Mutating a nanobody against a GYD domain protein

The target is a GYD domain superfamily protein from unclassified Chloroflexota, possibly a single domain of it: MAIYILLGTLTDEGAENLRVNPDWIGELNRDLEVMGVKMLSQYAVLGPYDIVSLIEAPDNKSVIRVSTELTLRGSLKITTLPAMPIEEYLATLR

The starting nanobody, numbered sequentially along the chain: QVQLVESGGGLVQAGGSLRLSCAASGSTFRIYSMGWYRQAPGKQRELVAAILISGFLYYADSVKGRFTLSRDNAKNTVYLQMNSLKPEDTAVYYCNVRTRRSYWGQGTQVTVSS

Here is the predicted structure of the unmutated complex.
């Protein structure tokens, strides 16, 4: 299992989906979990992105599958950052 | 509004088969997923099988190899073929269709006698 940060931007359709059904994001998250990823935390943010999600996934293939699903839904545009906990990074320096 | 028409439940002996169907009509929005949940008396509703817009198929471990979900996109219909049925499969089965909103069928009883 590895950590990924998903930097999401709502499309016009995605913003409208949330306006009409605020529970929509939770429904999306459950579908992503069915695909084998774990939602660790999720934030609505200010700036160039709208929703930032911290996930755990077994491999890049699983994250690509999630990205394909989101693209076909047309609600979020995702930039993916493979990541590790800061403590783990610091350990590599010792 | 999305309307769901479910069919195919009933009583069957262990080892038998049933086929559930669920047709979705009236959606003007993209369908993100279609699938089936079940709820046995005294238990929480559990996801049995789902097909996502990308075609990704999910099956609960308890039904893998025995149940097959398929989708007819032209009809917005999903079928759950349930083979090698066991008494533990006894439950009310609910169709679930998700667009920007989530829609649930009325439920159909499946009873598997030993």
């Amino acid at each position: 299992m590895a950590i990924y940060i998903l930097l999401g931007t709502l499309t016009d359709e995605g913003a409208e989906n949330l306006r009409v059904n605020p529970d929509w994001i939770g429904e999306l998250n459950r579908d992503l979990e069915v695909m084998g990823v774990k939602m660790l935390s999720q934030y609505a943010v200010l700036g160039p992105y709208d929703i930032v999600s911290l996930i755990e996934a077994p491999d890049n293939k699983s994250v690509i599958r999630v990205s394909t699903e989101l693209t076909l839904r047309g609600s979020l545009k995702i930039t993916t950052l493979p990541a590790m906990p800061i403590e783990e990074y610091l350990a590599t320096l010792r | 509004q999305v309307q769901l028409v479910e069919s195919g439940g009933g009583l069957v002996q262990a080892g038998g088969s049933l086929r559930l169907s669920c047709a979705a009509s009236g959606s003007t929005f993209r369908i993100y997923s279609m699938g089936w949940y079940r709820q046995a008396p005294g238990k929480q509703r559990e996801l049995v099988a789902a097909i996502l817009i990308s075609g990704f198929l999910y099956y609960a471990d308890s039904v893998k190899g025995r149940f097959t979900l398929s989708r007819d996109n032209a009809k917005n219909t999903v079928y759950l073929q349930m083979n090698s049925l066991k008494p533990e499969d006894t439950a009310v089965y609910y169709c679930n269709v998700r667009t920007r909103r989530s829609y649930w069928g009325q439920g159909t009883q499946v009873t598997v006698s030993s």

All structures and binding outcomes here are predictions, with no affinity measurements behind them.

Variant 1. Arg101→Asn changes a CDR3 residue that hydrogen-bonds to the backbone of target Val20. The mutation is predicted to be tolerated, and the starting design remains the parent. Asn101 only grazes target Asn21, so the lost bond probably contributes little.

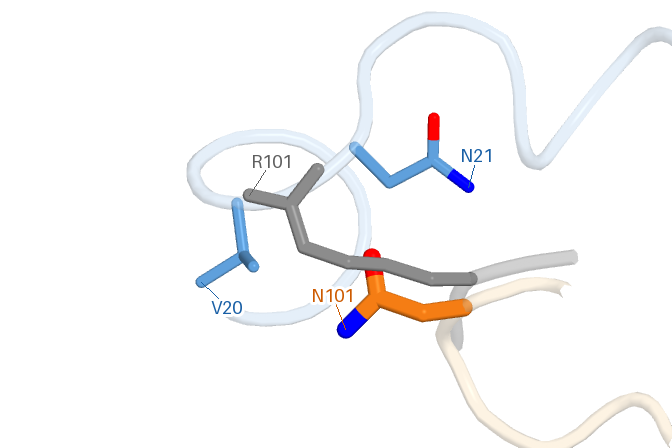
Arg101→Asn near target Val20 and Asn21, with the old side chain gray, the new one orange and target residues blue. These views use one predicted model apiece and draw its polar contacts as dashes; some don't hold up in repeat predictions, and the text doesn't count them.

Variant 2. Arg98→Lys, also in CDR3, alters a salt bridge to target Asp31. This variant is predicted to bind better and becomes the parent. Lys98 pairs with both Glu27 and Asp31 on the target helix, and binder Ser33 gains a hydrogen bond to that aspartate. Reaching both acids seems to outweigh the nearby positive charge of target Arg30.

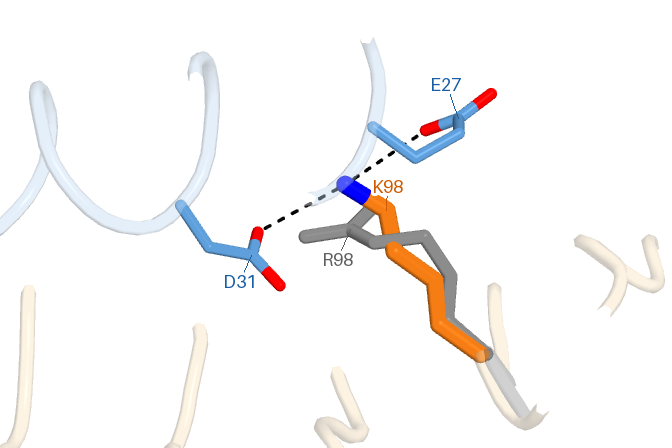
Arg98→Lys with target Glu27 and Asp31.

Variant 3. Leu52→His replaces a CDR2 side chain resting against target Asp31, Met35 and Glu69. It is predicted to be severely damaging and is dropped. The complex cannot be modelled reliably, so any explanation is tentative, but a polar ring may be costly to bury against methionine.

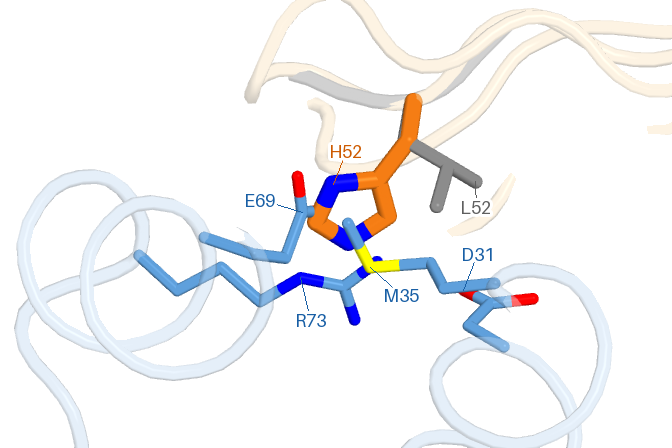
Leu52→His overlaid on the parent's pose, with target Asp31, Met35, Glu69 and Arg73.

Variant 4. In Ser33→Asn/Arg101→Tyr, the CDR1 serine hydrogen-bonds to target Asp31, while the arginine lies against target Val20 and Asn21 and bonds to the former's backbone. The pair is expected to hurt and is set aside. Asn33 keeps its bond, Tyr101 touches only Asn21, and binder Lys98 packs less closely against its acidic partners. That loosening may matter, though neither mutation can be singled out.

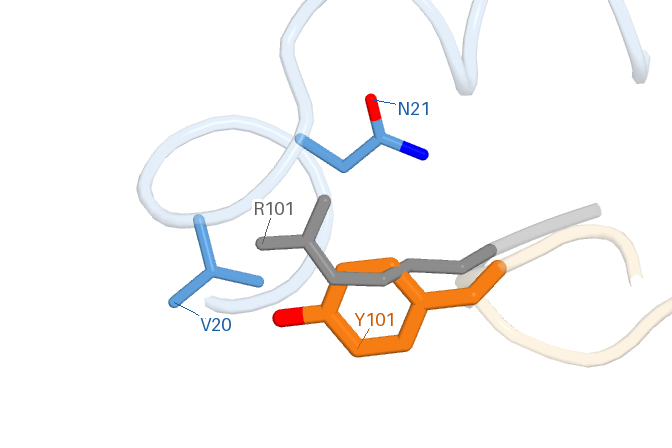
Arg101→Tyr beside target Val20 and Asn21.

Variant 5. Arg30→Trp/Arg101→Lys changes the same CDR3 arginine along with one in CDR1, which forms a salt bridge with target Glu13, bonds to the backbone of target Leu72 and packs against target Arg73. Predicted binding is far worse, so the parent stays. Trp30 merely brushes Leu72 and Arg73, and Lys101 retains packing on Val20. Binder Ser33 and Lys98 also lose their bonds to target Asp31 and Glu27, respectively, suggesting a wider disturbance.

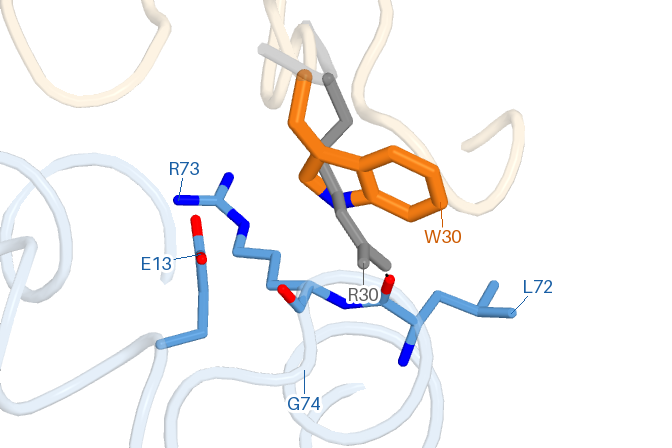
Arg30→Trp among target Glu13, Leu72, Arg73 and Gly74.

Variant 6. Arg30→Trp alone replaces the arginine that links target Glu13, Leu72 and Arg73. It is predicted to be highly damaging and is discarded, so tryptophan could account for the previous result by itself. The ring makes only glancing contact. Binder Arg100 takes over the salt bridge to Glu13, but binder Ser33 again loses its hydrogen bond. The bulky indole may unsettle neighboring contacts while offering little in return.

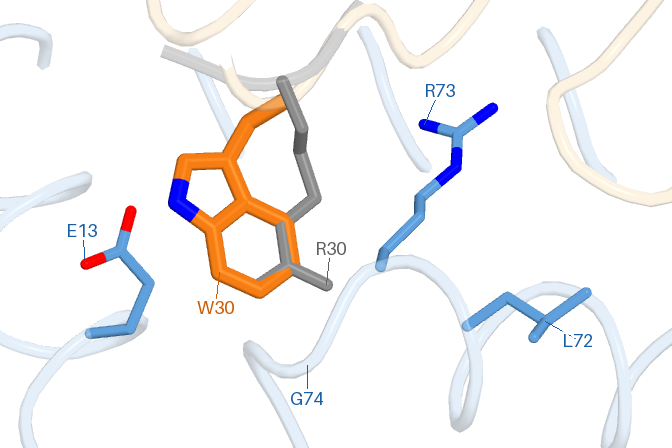
Arg30→Trp as a single mutation, with target Glu13, Leu72, Arg73 and Gly74.

Variant 7. Tyr32→Thr shortens a CDR1 residue that hydrogen-bonds to target Glu13, Asn17 and Ser75 and meets target Arg73 through packing and a backbone bond. The change is expected to hurt badly and is not kept. Only the packing on Arg73 survives. A short, neutral side chain apparently supplies nothing to offset the lost bonds.

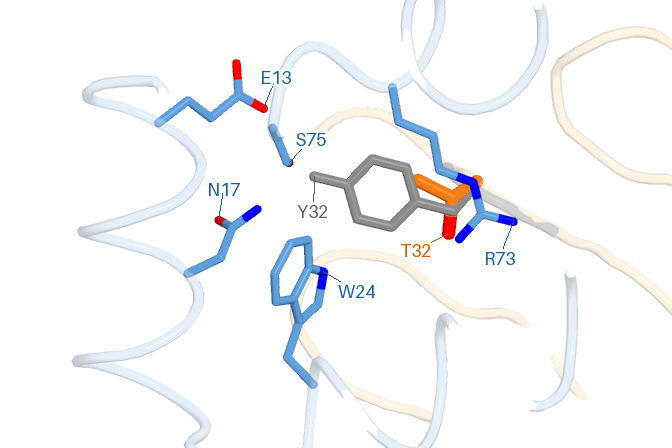
Tyr32→Thr with target Glu13, Asn17, Trp24, Arg73 and Ser75.

Variant 8. Leu52→Phe/Arg101→Phe puts aromatic rings in place of the leucine on target Asp31, Met35 and Glu69 and the arginine on target Val20 and Asn21. The combination is predicted to be advantageous and is the new parent. Phe52 keeps the leucine's contacts and adds target Val34, which framework Leu47 now also touches. Phe101 preserves the packing without the backbone bond. Better nonpolar coverage plausibly compensates for hydrogen bonds lost at binder Tyr32, Ser33 and Ile53, but the credit cannot be divided between the mutations.

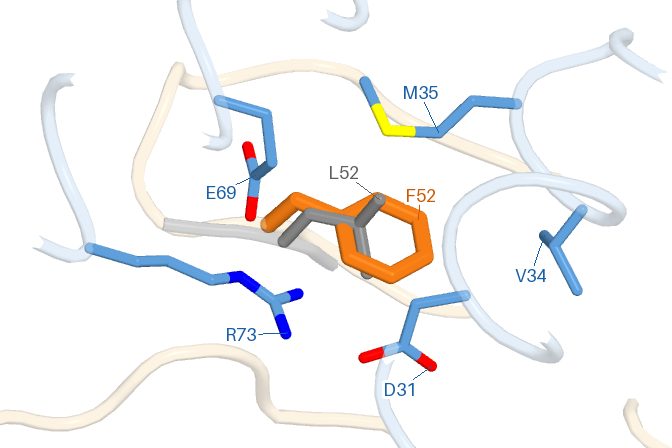
Leu52→Phe with target Asp31, Val34, Met35, Glu69 and Arg73.

Variant 9. Tyr32→Asp replaces a tyrosine that, in this parent, hydrogen-bonds to target Asn17 and leans on target Arg73. The variant is predicted to bind better and is carried forward. Asp32 keeps only the Arg73 contact, while the backbone of binder Ile53 regains a bond to target Glu69. Unlike threonine, aspartate offers a charge complementary to Arg73, which may help even though no salt bridge appears. The tyrosine also has fewer bonds to lose than in variant 7.

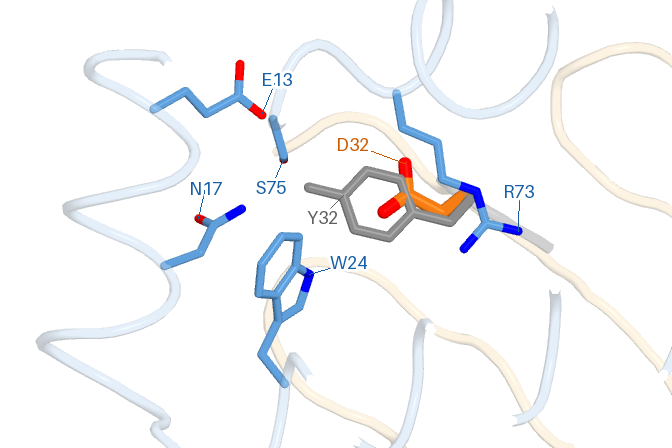
Tyr32→Asp with target Glu13, Asn17, Trp24, Arg73 and Ser75.

Variant 10. Arg30→Phe/Arg100→Gly removes two arginines. The first engages target Glu13 and the backbone of target Arg73; the second, in CDR3, packs on target Asn17 and Val20 and hydrogen-bonds to Asn17 and, through its backbone, target Asn21. Predicted binding is worse, and the pair is dropped. Phe30 finds no stable partner, Gly100 keeps only the backbone bond, and binder Lys98 loses its salt bridge to target Glu27. Either mutation could be responsible.

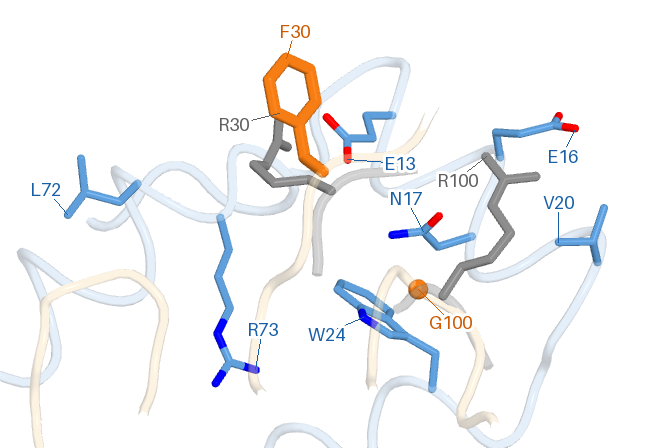
Arg30→Phe/Arg100→Gly with target Glu13, Asn17, Val20 and Arg73 among the residues shown.

Variant 11. Arg30→Val places a small side chain where arginine bonds to target Glu13 and the Arg73 backbone. The prediction is essentially unchanged, as is the parent. Val30 makes no lasting contact, so the salt bridge appears dispensable here. Tryptophan's penalty may therefore reflect its bulk, although it arose in a different parent.

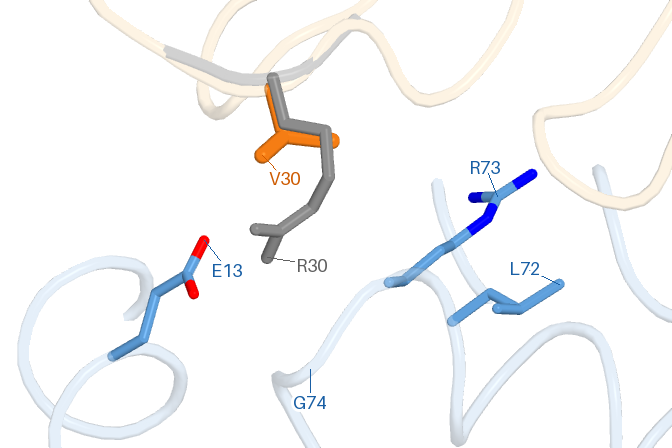
Arg30→Val near target Glu13, Leu72, Arg73 and Gly74.

Variant 12. Arg100→Val changes the residue touching target Asn17, Val20 and Asn21. It is predicted to be tolerated, without displacing the parent. Val100 loses the hydrogen bond to Asn17 but keeps the packing and backbone bond, and adds target Trp24. Nonpolar contact seems able to stand in for the charged side chain.

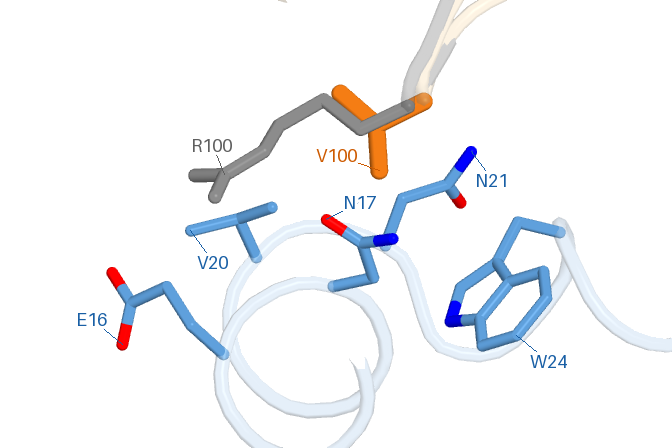
Arg100→Val with target Glu16, Asn17, Val20, Asn21 and Trp24.

Variant 13. Ser102→Val alters a CDR3 residue lying against target Glu27. No real change in binding is expected, and serine stays. Valine makes the same contact, suggesting that the hydroxyl is unimportant.

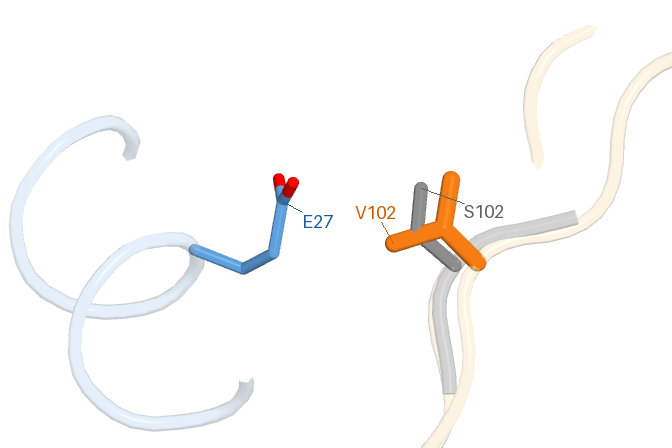
Ser102→Val next to target Glu27.

Variant 14. Phe52→His/Phe101→Ile exchanges the ring on target Asp31, Val34, Met35 and Glu69 and the ring on target Val20 and Asn21. The variant is predicted to bind far worse and is abandoned. No dependable binding geometry emerges. His52 is the likelier cause, since it has the same effect alone in variant 3, but Ile101 is not tested separately.

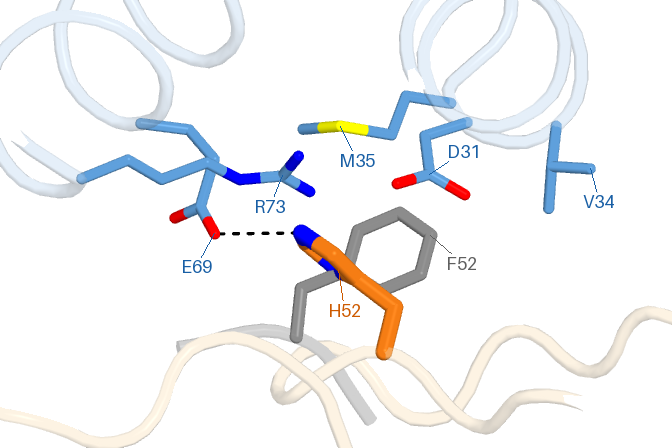
Phe52→His with target Asp31, Val34, Met35, Glu69 and Arg73.

Variant 15. Arg30→Ile/Ser54→Ala changes the arginine bonded to target Glu13 and Arg73, plus a CDR2 serine that packs on target Glu69 and bonds to it through both side chain and backbone. Together they are predicted to be damaging, and the parent stands. Ile30 has no persistent contact, and Ala54 retains just the backbone bond. Because the similar Val30 is tolerated, suspicion falls on the missing hydroxyl, though this pairing does not isolate it.

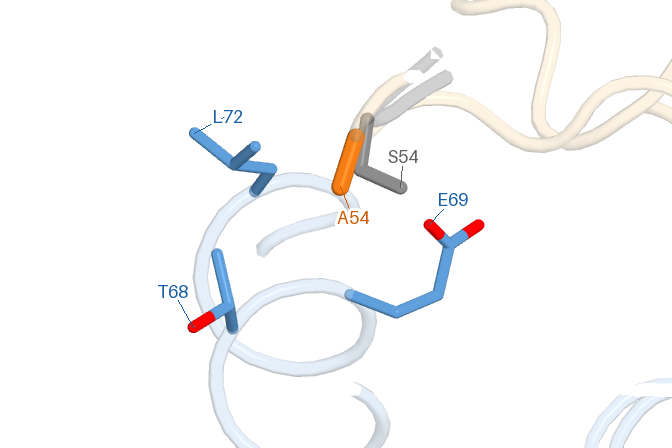
Ser54→Ala with target Thr68, Glu69 and Leu72.

Variant 16. Ile53→Phe/Phe56→Gly acts on CDR2, where the isoleucine touches target Leu72 and bonds through its backbone to target Glu69, and the phenylalanine covers target Val34, Met35 and Arg65. The pair is expected to hurt and is not retained. Phe53 keeps its contacts and adds target Arg73, and CDR1 gains some interactions, but Gly56 no longer holds the target. Uncovering that largely nonpolar patch is a plausible, unconfirmed cause.

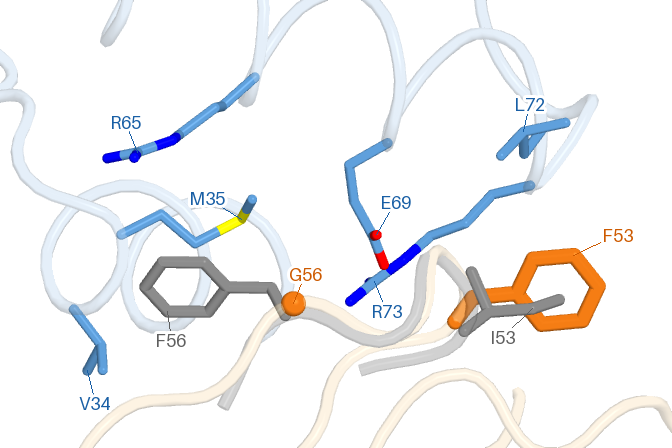
Ile53→Phe/Phe56→Gly with target Val34, Met35, Arg65, Glu69, Leu72 and Arg73.

Variant 17. Phe56→Tyr adds a hydroxyl to the ring on target Val34, Met35 and Arg65. Predicted binding stays about level, so phenylalanine remains. Tyr56 loses Val34 but still covers Met35 and Arg65, which appears sufficient.

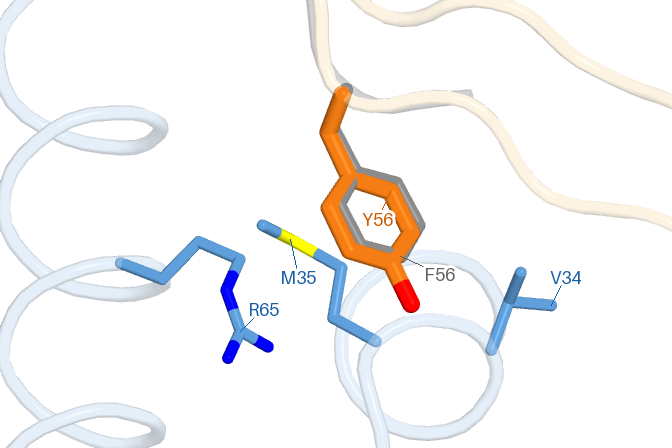
Phe56→Tyr against target Val34, Met35 and Arg65.

Variant 18. Phe101→Tyr makes the same exchange beside target Val20 and Asn21. It is predicted to be neutral and is not adopted. Tyr101 touches only Asn21, consistent with a permissive position. This hints that Asn33 is the problem in variant 4, although the parents differ.

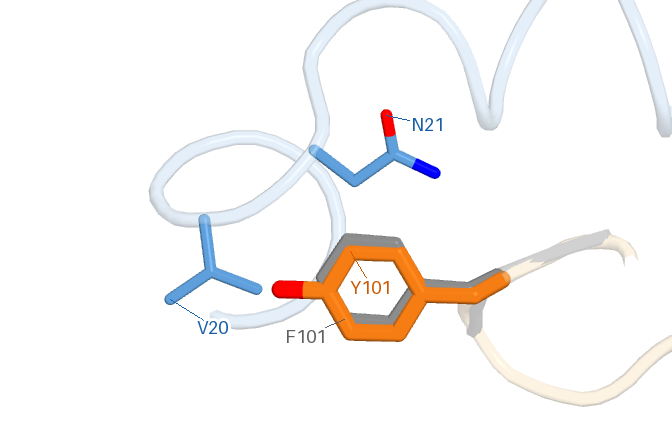
Phe101→Tyr beside target Val20 and Asn21.

Variant 19. Tyr58→His changes a CDR2 ring resting on target Val34. The mutation is predicted to be tolerated, leaving the parent in place. His58 maintains the contact, so this site may be less enclosed than position 52.

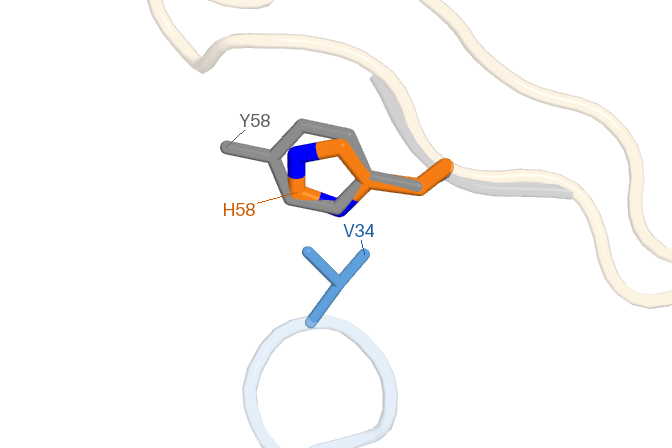
Tyr58→His against target Val34.

The best design is variant 9, carrying Tyr32→Asp/Leu52→Phe/Arg98→Lys/Arg101→Phe. It is predicted to bind far better than the starting nanobody, with a confidently modelled interface.

Its sequence is: QVQLVESGGGLVQAGGSLRLSCAASGSTFRIDSMGWYRQAPGKQRELVAAIFISGFLYYADSVKGRFTLSRDNAKNTVYLQMNSLKPEDTAVYYCNVKTRFSYWGQGTQVTVSS

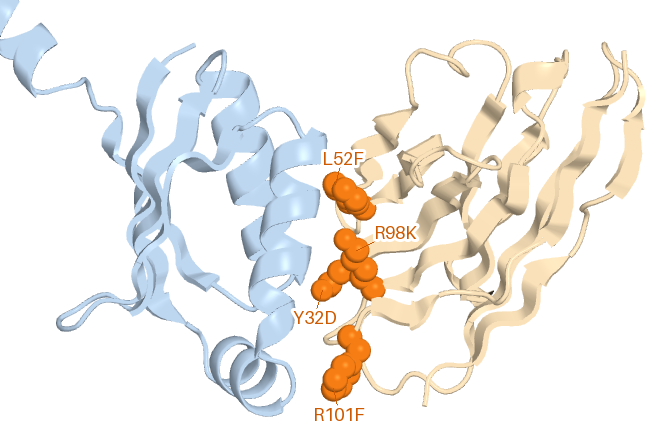
The final complex, with the target pale blue, the binder pale orange and side chains that differ from the start as orange spheres.

Against this target, the predictions favor nonpolar cover over its Val34 and Met35, supplied by binder Phe52 and an aromatic ring at 56, with Leu47 and Tyr58 alongside. Around that patch, they favor binder Lys98 between target Glu27 and Asp31, Asp32 beside target Arg73 (at least once Phe52 and Phe101 are present), and probably the Ser54 hydroxyl on target Glu69. Binder positions 58 and 100 to 102 accept some variety, and position 30 takes arginine or valine. The predictions argue most strongly against His52, Trp30 and Thr32, and more tentatively against Asn33, Ala54 and glycine at 56 or 100, which appear only in paired mutations.